The target is a putative phage head morphogenesis protein of the SPP1 gp7 family, from Desulfonatronum thiosulfatophilum.

Target sequence: MGGQVSTVRPFSLPMRQALKYWAAKIVLDADDFYRLAEDLRGRAFTVGALARANMVNDVYSSLGRALEQGSSFGEWKKSIADVIQASGWDRRRAELIFRTNVQSAFQAGRWKQMQAVKRARPYWRYVSVQDARTRPSHAALHGKVFHADDTFWDTFYPPNGYQCRCTVQTLSERQVEQYGYEVDAGIPGPTLVTDPRTGMETVISPFPDRGWETNQAKEAWTADLSKYPDWMRERLEQVV

Starting minibinder sequence: MVEEIISLVEQGKITQEEFVKKLREAADKGASLDDLDRAADKFYWPYSVIEKTAEEIEAILDKVQ

In silico complex, binder last:
Amino acid sequence: MGGQVSTVRPFSLPMRQALKYWAAKIVLDADDFYRLAEDLRGRAFTVGALARANMVNDVYSSLGRALEQGSSFGEWKKSIADVIQASGWDRRRAELIFRTNVQSAFQAGRWKQMQAVKRARPYWRYVSVQDARTRPSHAALHGKVFHADDTFWDTFYPPNGYQCRCTVQTLSERQVEQYGYEVDAGIPGPTLVTDPRTGMETVISPFPDRGWETNQAKEAWTADLSKYPDWMRERLEQVV
Amino acid sequence: MVEEIISLVEQGKITQEEFVKKLREAADKGASLDDLDRAADKFYWPYSVIEKTAEEIEAILDKVQ
């Protein structure tokens, strides 16, 4: 799995934006979180199936420390062993929570960085992991190049599902021309995907997993507080 | 020619100013565009590159053509 982010690096490195993204969230119980429109959830955090509702804050804080410290899943799991034991999470659930949230924060931090250099590198290339664990709908996006301002990113900017490992590479105009990349626009059409183990081919209409159809990173960084319900807006105004 | 730069980027041991300086030095010593792109792409990936630094990086790369 070359090129995939496996850990969060120490804060002196570019993960600063991921930490800023994480720190700006409002911790909600699951009921309040899922009442938010999907495109407003980037400023919120929840996790379900906890022994006590106040443990949502413990999980949120532990993930923030993991981002800051570059913790592995194993290290993070140890740090919240009491929550896991009390709540009955198996390894799969703990790993899903860790990898999904760490990857989401990382990609949100990347969004901010990529926006900052957009004039110099205005083309973005979708990169998926090409193995049997990758959903065909995500694998179908691999290698596609869009202008950074294309509306494609409003829907498809990763992560596009639980444990999604997809990311985005920036490119200059020179690189796009030199590498011969075709620049697409808008919603991708049906795409042929080949299973790397078997060679079997399937035509897939690539689309994010249900519930992942919005760019929560963009919402978090450009949040228009007037779109939020009053009770959440007041809390967001208090977050630095 | 660029392997030291890439190693420093991967270790998180290089600032934006240091990266630009080393990239320019490698270009001046005749490093290929492929090698310079490889180094720059590595730097853009993990770092919070500001617009001024991105302009400097691309100016270096454009001269090699």

All structures and binding effects described here are computed predictions, not measurements.

The predicted outcome of A54M/Q65D is a large loss of binding relative to the starting design, the initial reference. Binder Ala54, in helix 4, rests against target Val117, while the C-terminal Gln65 has no consistent partner. The variant cannot be docked reliably. Methionine may be too bulky for the space beside the valine, although the added terminal charge could also contribute.

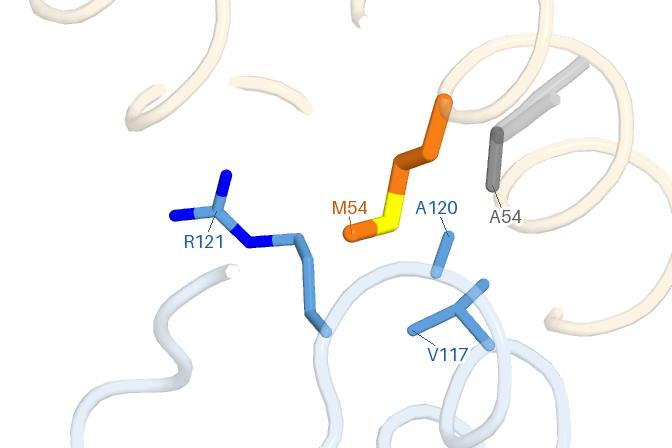
A54M overlaid on the reference pose near target Val117, Ala120 and Arg121, with the old side chain gray, the new one orange and target residues blue. Dashes in these pictures mark polar contacts in a single prediction; the description keeps to bonds found in a majority of the models.

As a result of W45F/P46Y, considerable predicted affinity is gained. At the end of binder helix 3, Phe45 keeps the tryptophan's contacts with target Phe106 and Arg110, including the backbone hydrogen bond to Arg110, and exchanges Thr167 for Val5. Binder Pro46 only grazed the target, whereas Tyr46 lies against target Arg9 and hydrogen-bonds to it. The backbone of binder Tyr47 also gains a hydrogen bond to target Gln113. A better-fitting ring or release from proline's constraints could be responsible. This variant becomes the reference.

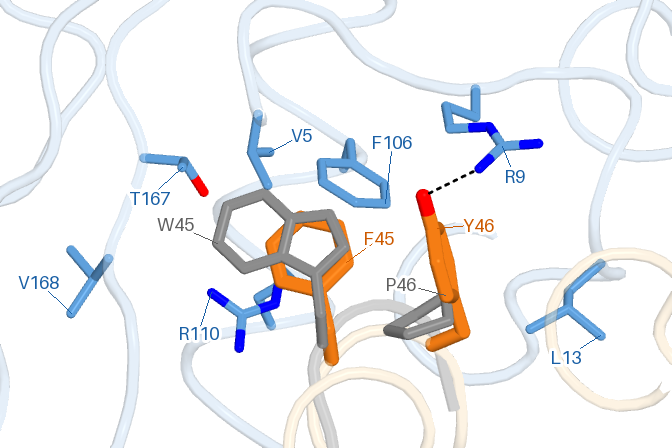
W45F/P46Y with target Val5, Arg9, Leu13, Phe106, Arg110, Thr167 and Val168.

Relative to the reference, Q11T/L33Q does not appreciably alter the modelled association. Binder position 11, in helix 1, stays out of the interface. In helix 3, Leu33 lies against target Arg174, and Gln33 only brushes Arg174 and Gln178, so this hydrophobic contact appears to contribute little. The reference is unchanged.

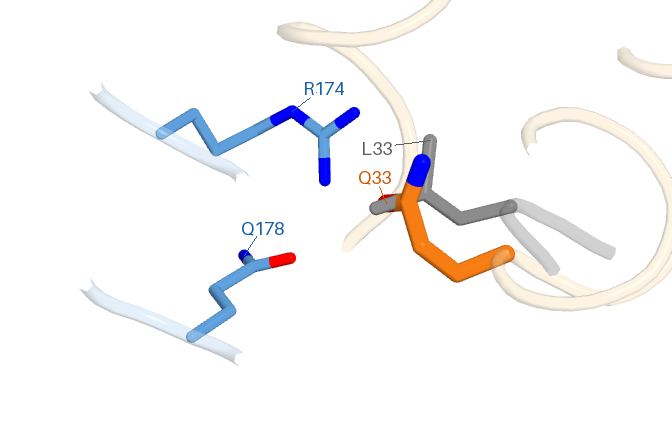
L33Q with target Arg174 and Gln178.

The computed outcome of E10Y/Y47Q is a loss of binding. Binder Tyr47 leans on target Leu13 and bonds through its backbone to Gln113, whereas Gln47 keeps only a faint contact with Gln113. Binder Tyr10 skims target Val8, Arg9 and Pro10, where glutamate made no lasting contact. A polar amide is plausibly a poor partner for leucine, though the mutations are not separated. Neither is kept.

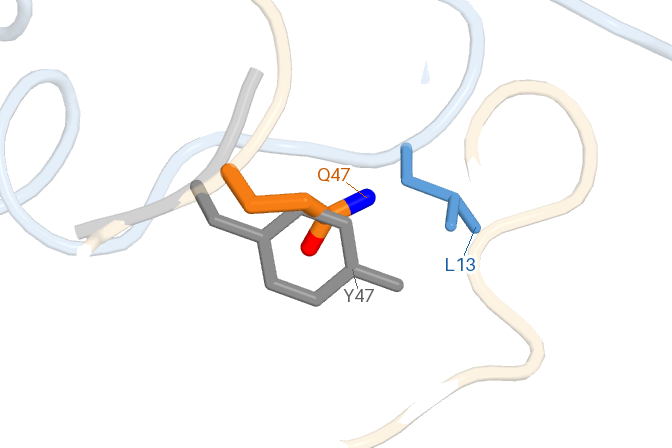
Y47Q with target Leu13.

With Y44Q/E55G, much of the predicted affinity is lost, and no dependable complex emerges. In the reference, binder Tyr44 covers target Val117 and Arg121, while binder Glu55 just reaches target Arg119. Glutamine offers less surface to the valine and the arginine's aliphatic stem, and glycine may destabilize helix 4. Either could account for the result, and the reference stands.

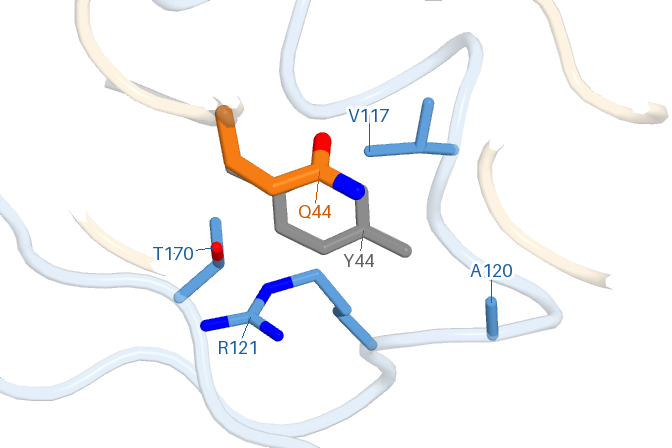
Y44Q with target Val117, Ala120, Arg121 and Thr170.

Compared with the reference, D37N/Y47Q greatly weakens the modelled association and leaves the binding mode unresolved. Binder Asp37, in helix 3, forms a salt bridge with target Arg174, contacts Gln175 and hydrogen-bonds to Tyr179. Asparagine has a similar shape but no charge. Y47Q cost less when paired with E10Y, which suggests that the carboxylate matters. Both mutations are discarded.

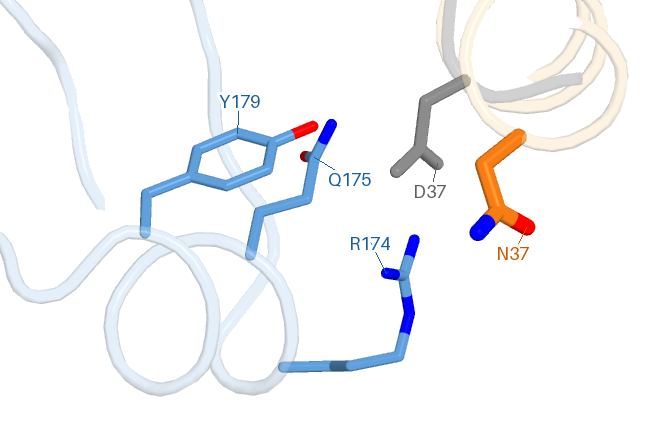
D37N overlaid on the reference pose, with target Arg174, Gln175 and Tyr179.

The predicted outcome of Y46A/I50Y is a gain in binding. Binder Ala46 gives up the tyrosine's interactions with target Arg9. In the loop between helices 3 and 4, Tyr50 lightly touches target Val117, where isoleucine had no regular partner. These contacts do not readily explain the gain, but they imply that the Arg9 interaction is dispensable. This variant becomes the reference.

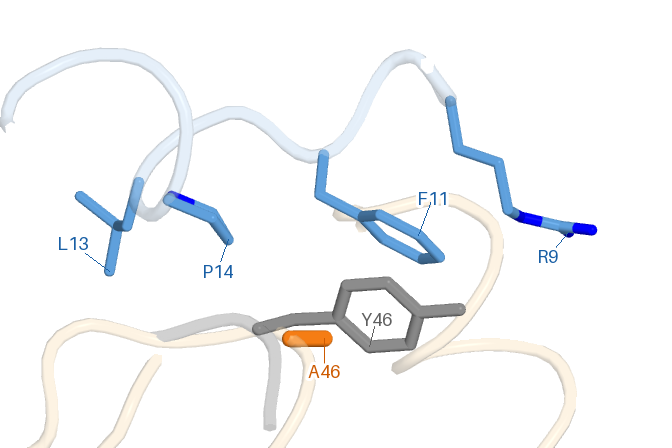
Y46A with target Arg9, Phe11, Leu13 and Pro14.

As a result of A54E/E58R, predicted affinity falls sharply. Binder Glu54 leaves target Val117 for Ala120 and a salt bridge with Arg119, while Arg58 cannot replace the salt bridge from Glu58 to target Arg121. The binder shifts, also separating its Asp62 from target Arg174. Charge reversal opposite an arginine and crowding at position 54 are both plausible causes. The reference is retained.

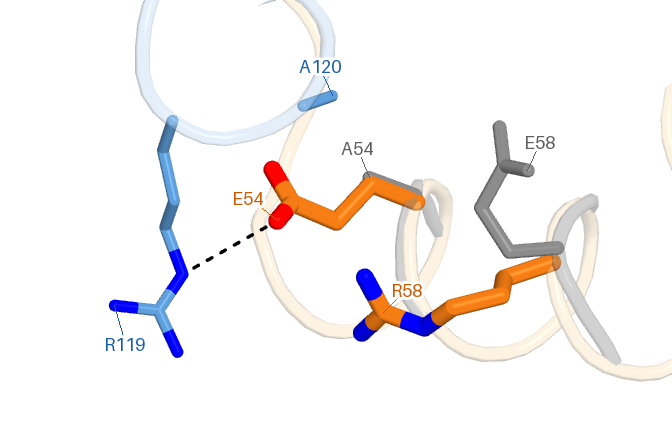
A54E/E58R with target Arg119 and Ala120, the old binder overlaid on the new pose.

Relative to the reference, S48L/E51D substantially weakens the computed association. In the binder loop, Leu48 still contacts target Gln113 but lacks the serine's hydrogen bond, although the backbone of binder Phe45 gains one to that residue. Asp51, in helix 4, preserves the salt bridge with target Arg119. Leucine may crowd the loop, or the shorter acid may strain the pairing. Neither is carried forward.

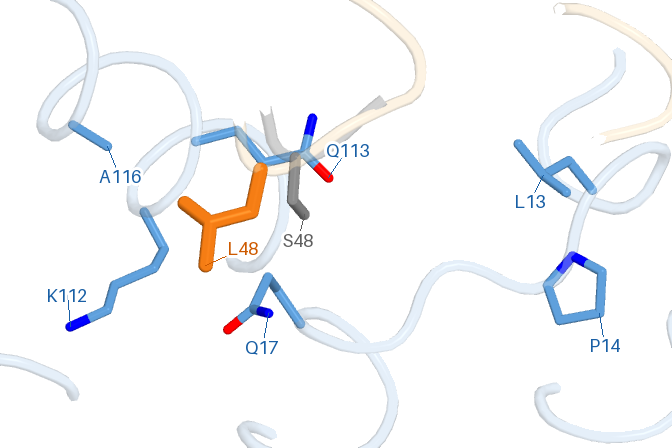
S48L with target Leu13, Pro14, Gln17, Lys112, Gln113 and Ala116.

The predicted outcome of V9H/Y44D is a large loss of binding, with no trustworthy placement of the binder. Its Val9, in helix 1, lies outside the interface, although histidine there could disturb the fold. Aspartate at 44 removes the ring that covers target Val117 and Arg121. As with Y44Q, a smaller polar group seems ill suited to this site. The reference stays.

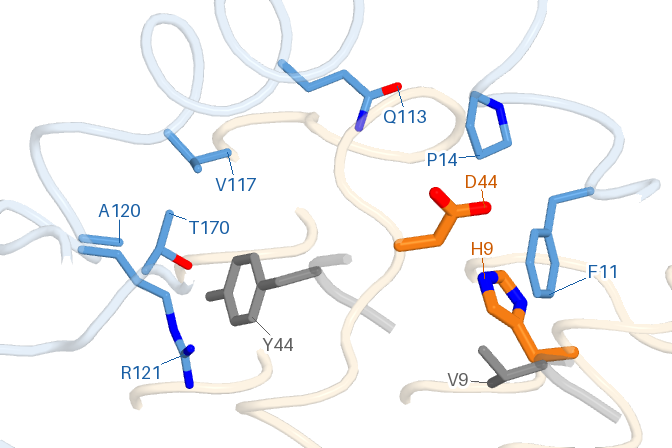
V9H/Y44D overlaid on the reference pose, with target Phe11, Pro14, Gln113, Val117, Ala120, Arg121 and Thr170.

With Y47K/L61S, a great deal of predicted affinity is lost, and the docking again becomes uncertain. Lysine puts a charge where binder Tyr47 meets target Leu13, on a surface already rich in arginine. Binder Leu61 has only marginal contact with target Arg174, but serine could loosen helix 4. The two effects cannot be separated, and both mutations are dropped.

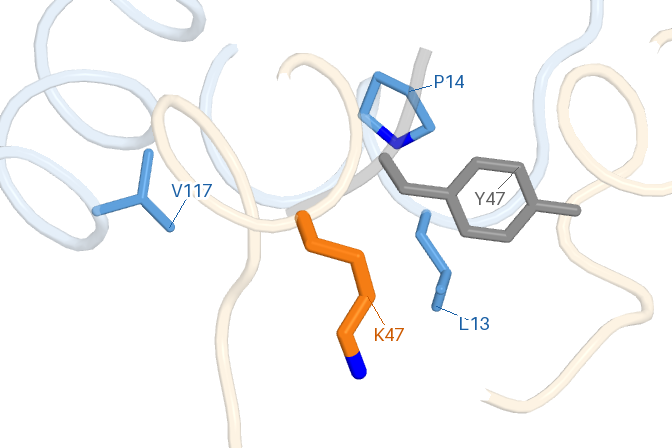
Y47K overlaid on the reference pose, with target Leu13, Pro14 and Val117.

Against the reference, D41I/D62F markedly weakens the modelled association. Binder Asp41 pairs with target Arg121 and hydrogen-bonds to Gln175, and binder Asp62 pairs with target Arg174. The variant adopts a different pose, with Ile41 against target Val127, Val129 and Arg165, and Phe62 against target Arg121 and Gln175. The acids probably help fix the binder's orientation, which these hydrophobic replacements cannot do. The reference is unchanged.

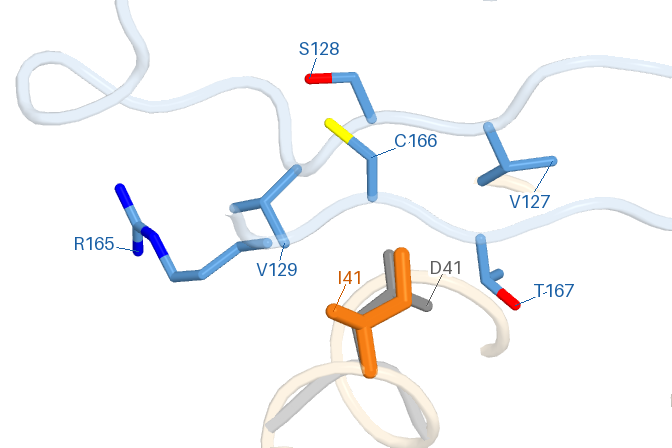
D41I with target Val127, Ser128, Val129, Arg165, Cys166 and Thr167, the old binder overlaid on the new pose.

The computed outcome of Y47M/S48G is a gain in binding. Binder Met47 rests on target Ser12 and forms a backbone-to-backbone hydrogen bond with Leu13, replacing the tyrosine's bond to Gln113. Binder Gly48 gives up the serine's hydrogen bond and sits lightly by target Leu13, Pro14 and Gln113, while binder Tyr50 now meets Leu13. Glycine may let the chain settle closer to this target segment, though neither mutation is tested alone. This variant becomes the reference.

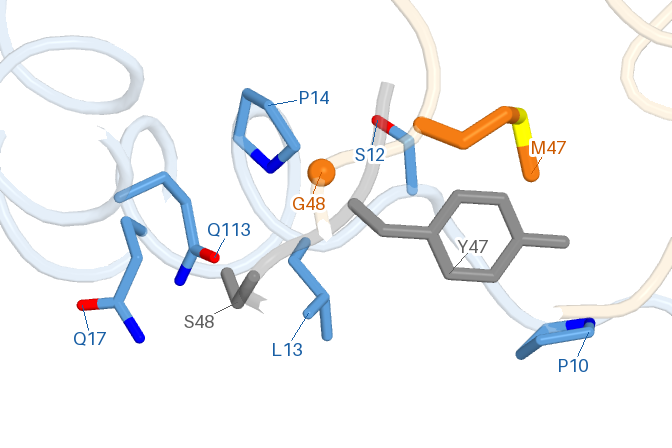
Y47M/S48G with target Pro10, Ser12, Leu13, Pro14, Gln17 and Gln113.

As a result of E18Q/A46Y, predicted affinity is essentially neither gained nor lost. Binder position 18, in helix 2, remains clear of the target. In the reference, the backbone of binder Ala46 now hydrogen-bonds to target Ser12. Tyr46 keeps that bond and returns to target Arg9 without evident benefit, so the backbone seems to matter more than the side chain. Neither mutation is adopted.

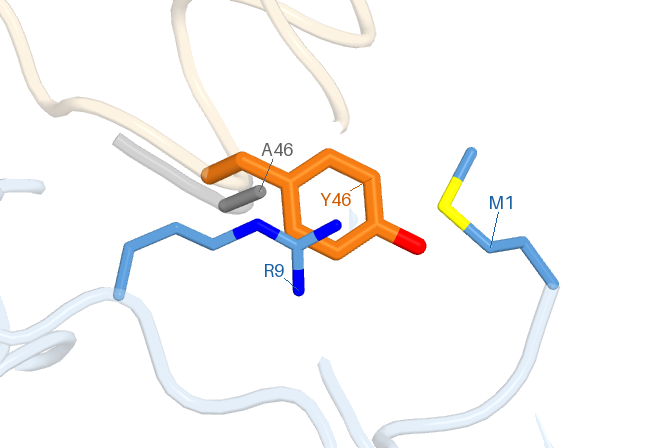
A46Y with target Met1 and Arg9.

Relative to the reference, Y44F/E58D greatly weakens the predicted association. Binder Phe44 still covers target Val117 and Arg121, and Asp58 still forms the salt bridge with Arg121, so the contacts do not explain the loss. The tyrosine hydroxyl, the glutamate's reach or both may matter. The reference is retained.

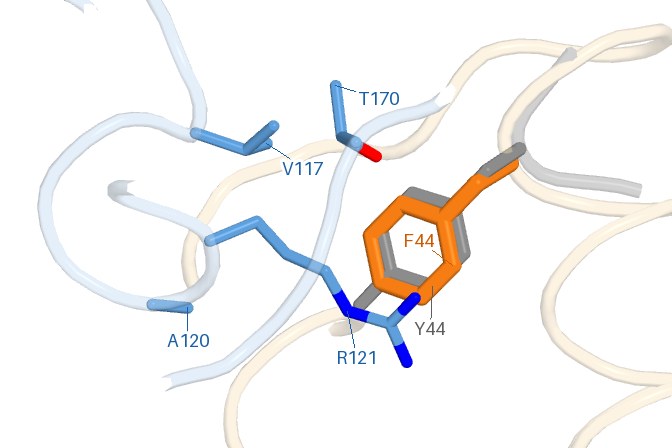
Y44F with target Val117, Ala120, Arg121 and Thr170.

The best design is the Y47M/S48G variant, which carries W45F/P46A/Y47M/S48G/I50Y relative to the start. Its interface is modelled with confidence, and its predicted binding is far better than that of the starting design.

Final sequence: MVEEIISLVEQGKITQEEFVKKLREAADKGASLDDLDRAADKFYFAMGVYEKTAEEIEAILDKVQ

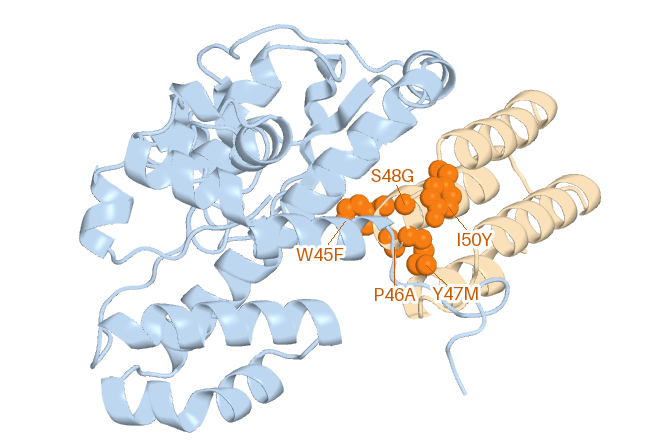
The final complex, with the target pale blue, the binder pale orange and side chains that differ from the start as orange spheres.

The predictions favor a binder that meets the target's arginines with acids: Asp37 and Asp62 for Arg174, Asp41 and Glu58 for Arg121, and Glu51 for Arg119. Beside these, they favor Tyr44 over target Val117 and Arg121, with binder Val49 and a small Ala54 also against the valine, and Phe45 against target Phe106, Arg110 and Thr167.

Along target Ser12 and Leu13, the preferred arrangement uses backbone hydrogen bonds from binder positions 46 and 47, with nonpolar Met47, minimal Gly48 and aromatic Tyr50. Alanine suffices at 46, and position 33 tolerates a polar residue.

Because the mutations came in pairs, individual preferences remain inferences. With that caveat, the predictions argue against neutralizing, reversing or shortening the interface acids, replacing Tyr44, placing glutamine or lysine at 47, and adding bulk at 48 or 54.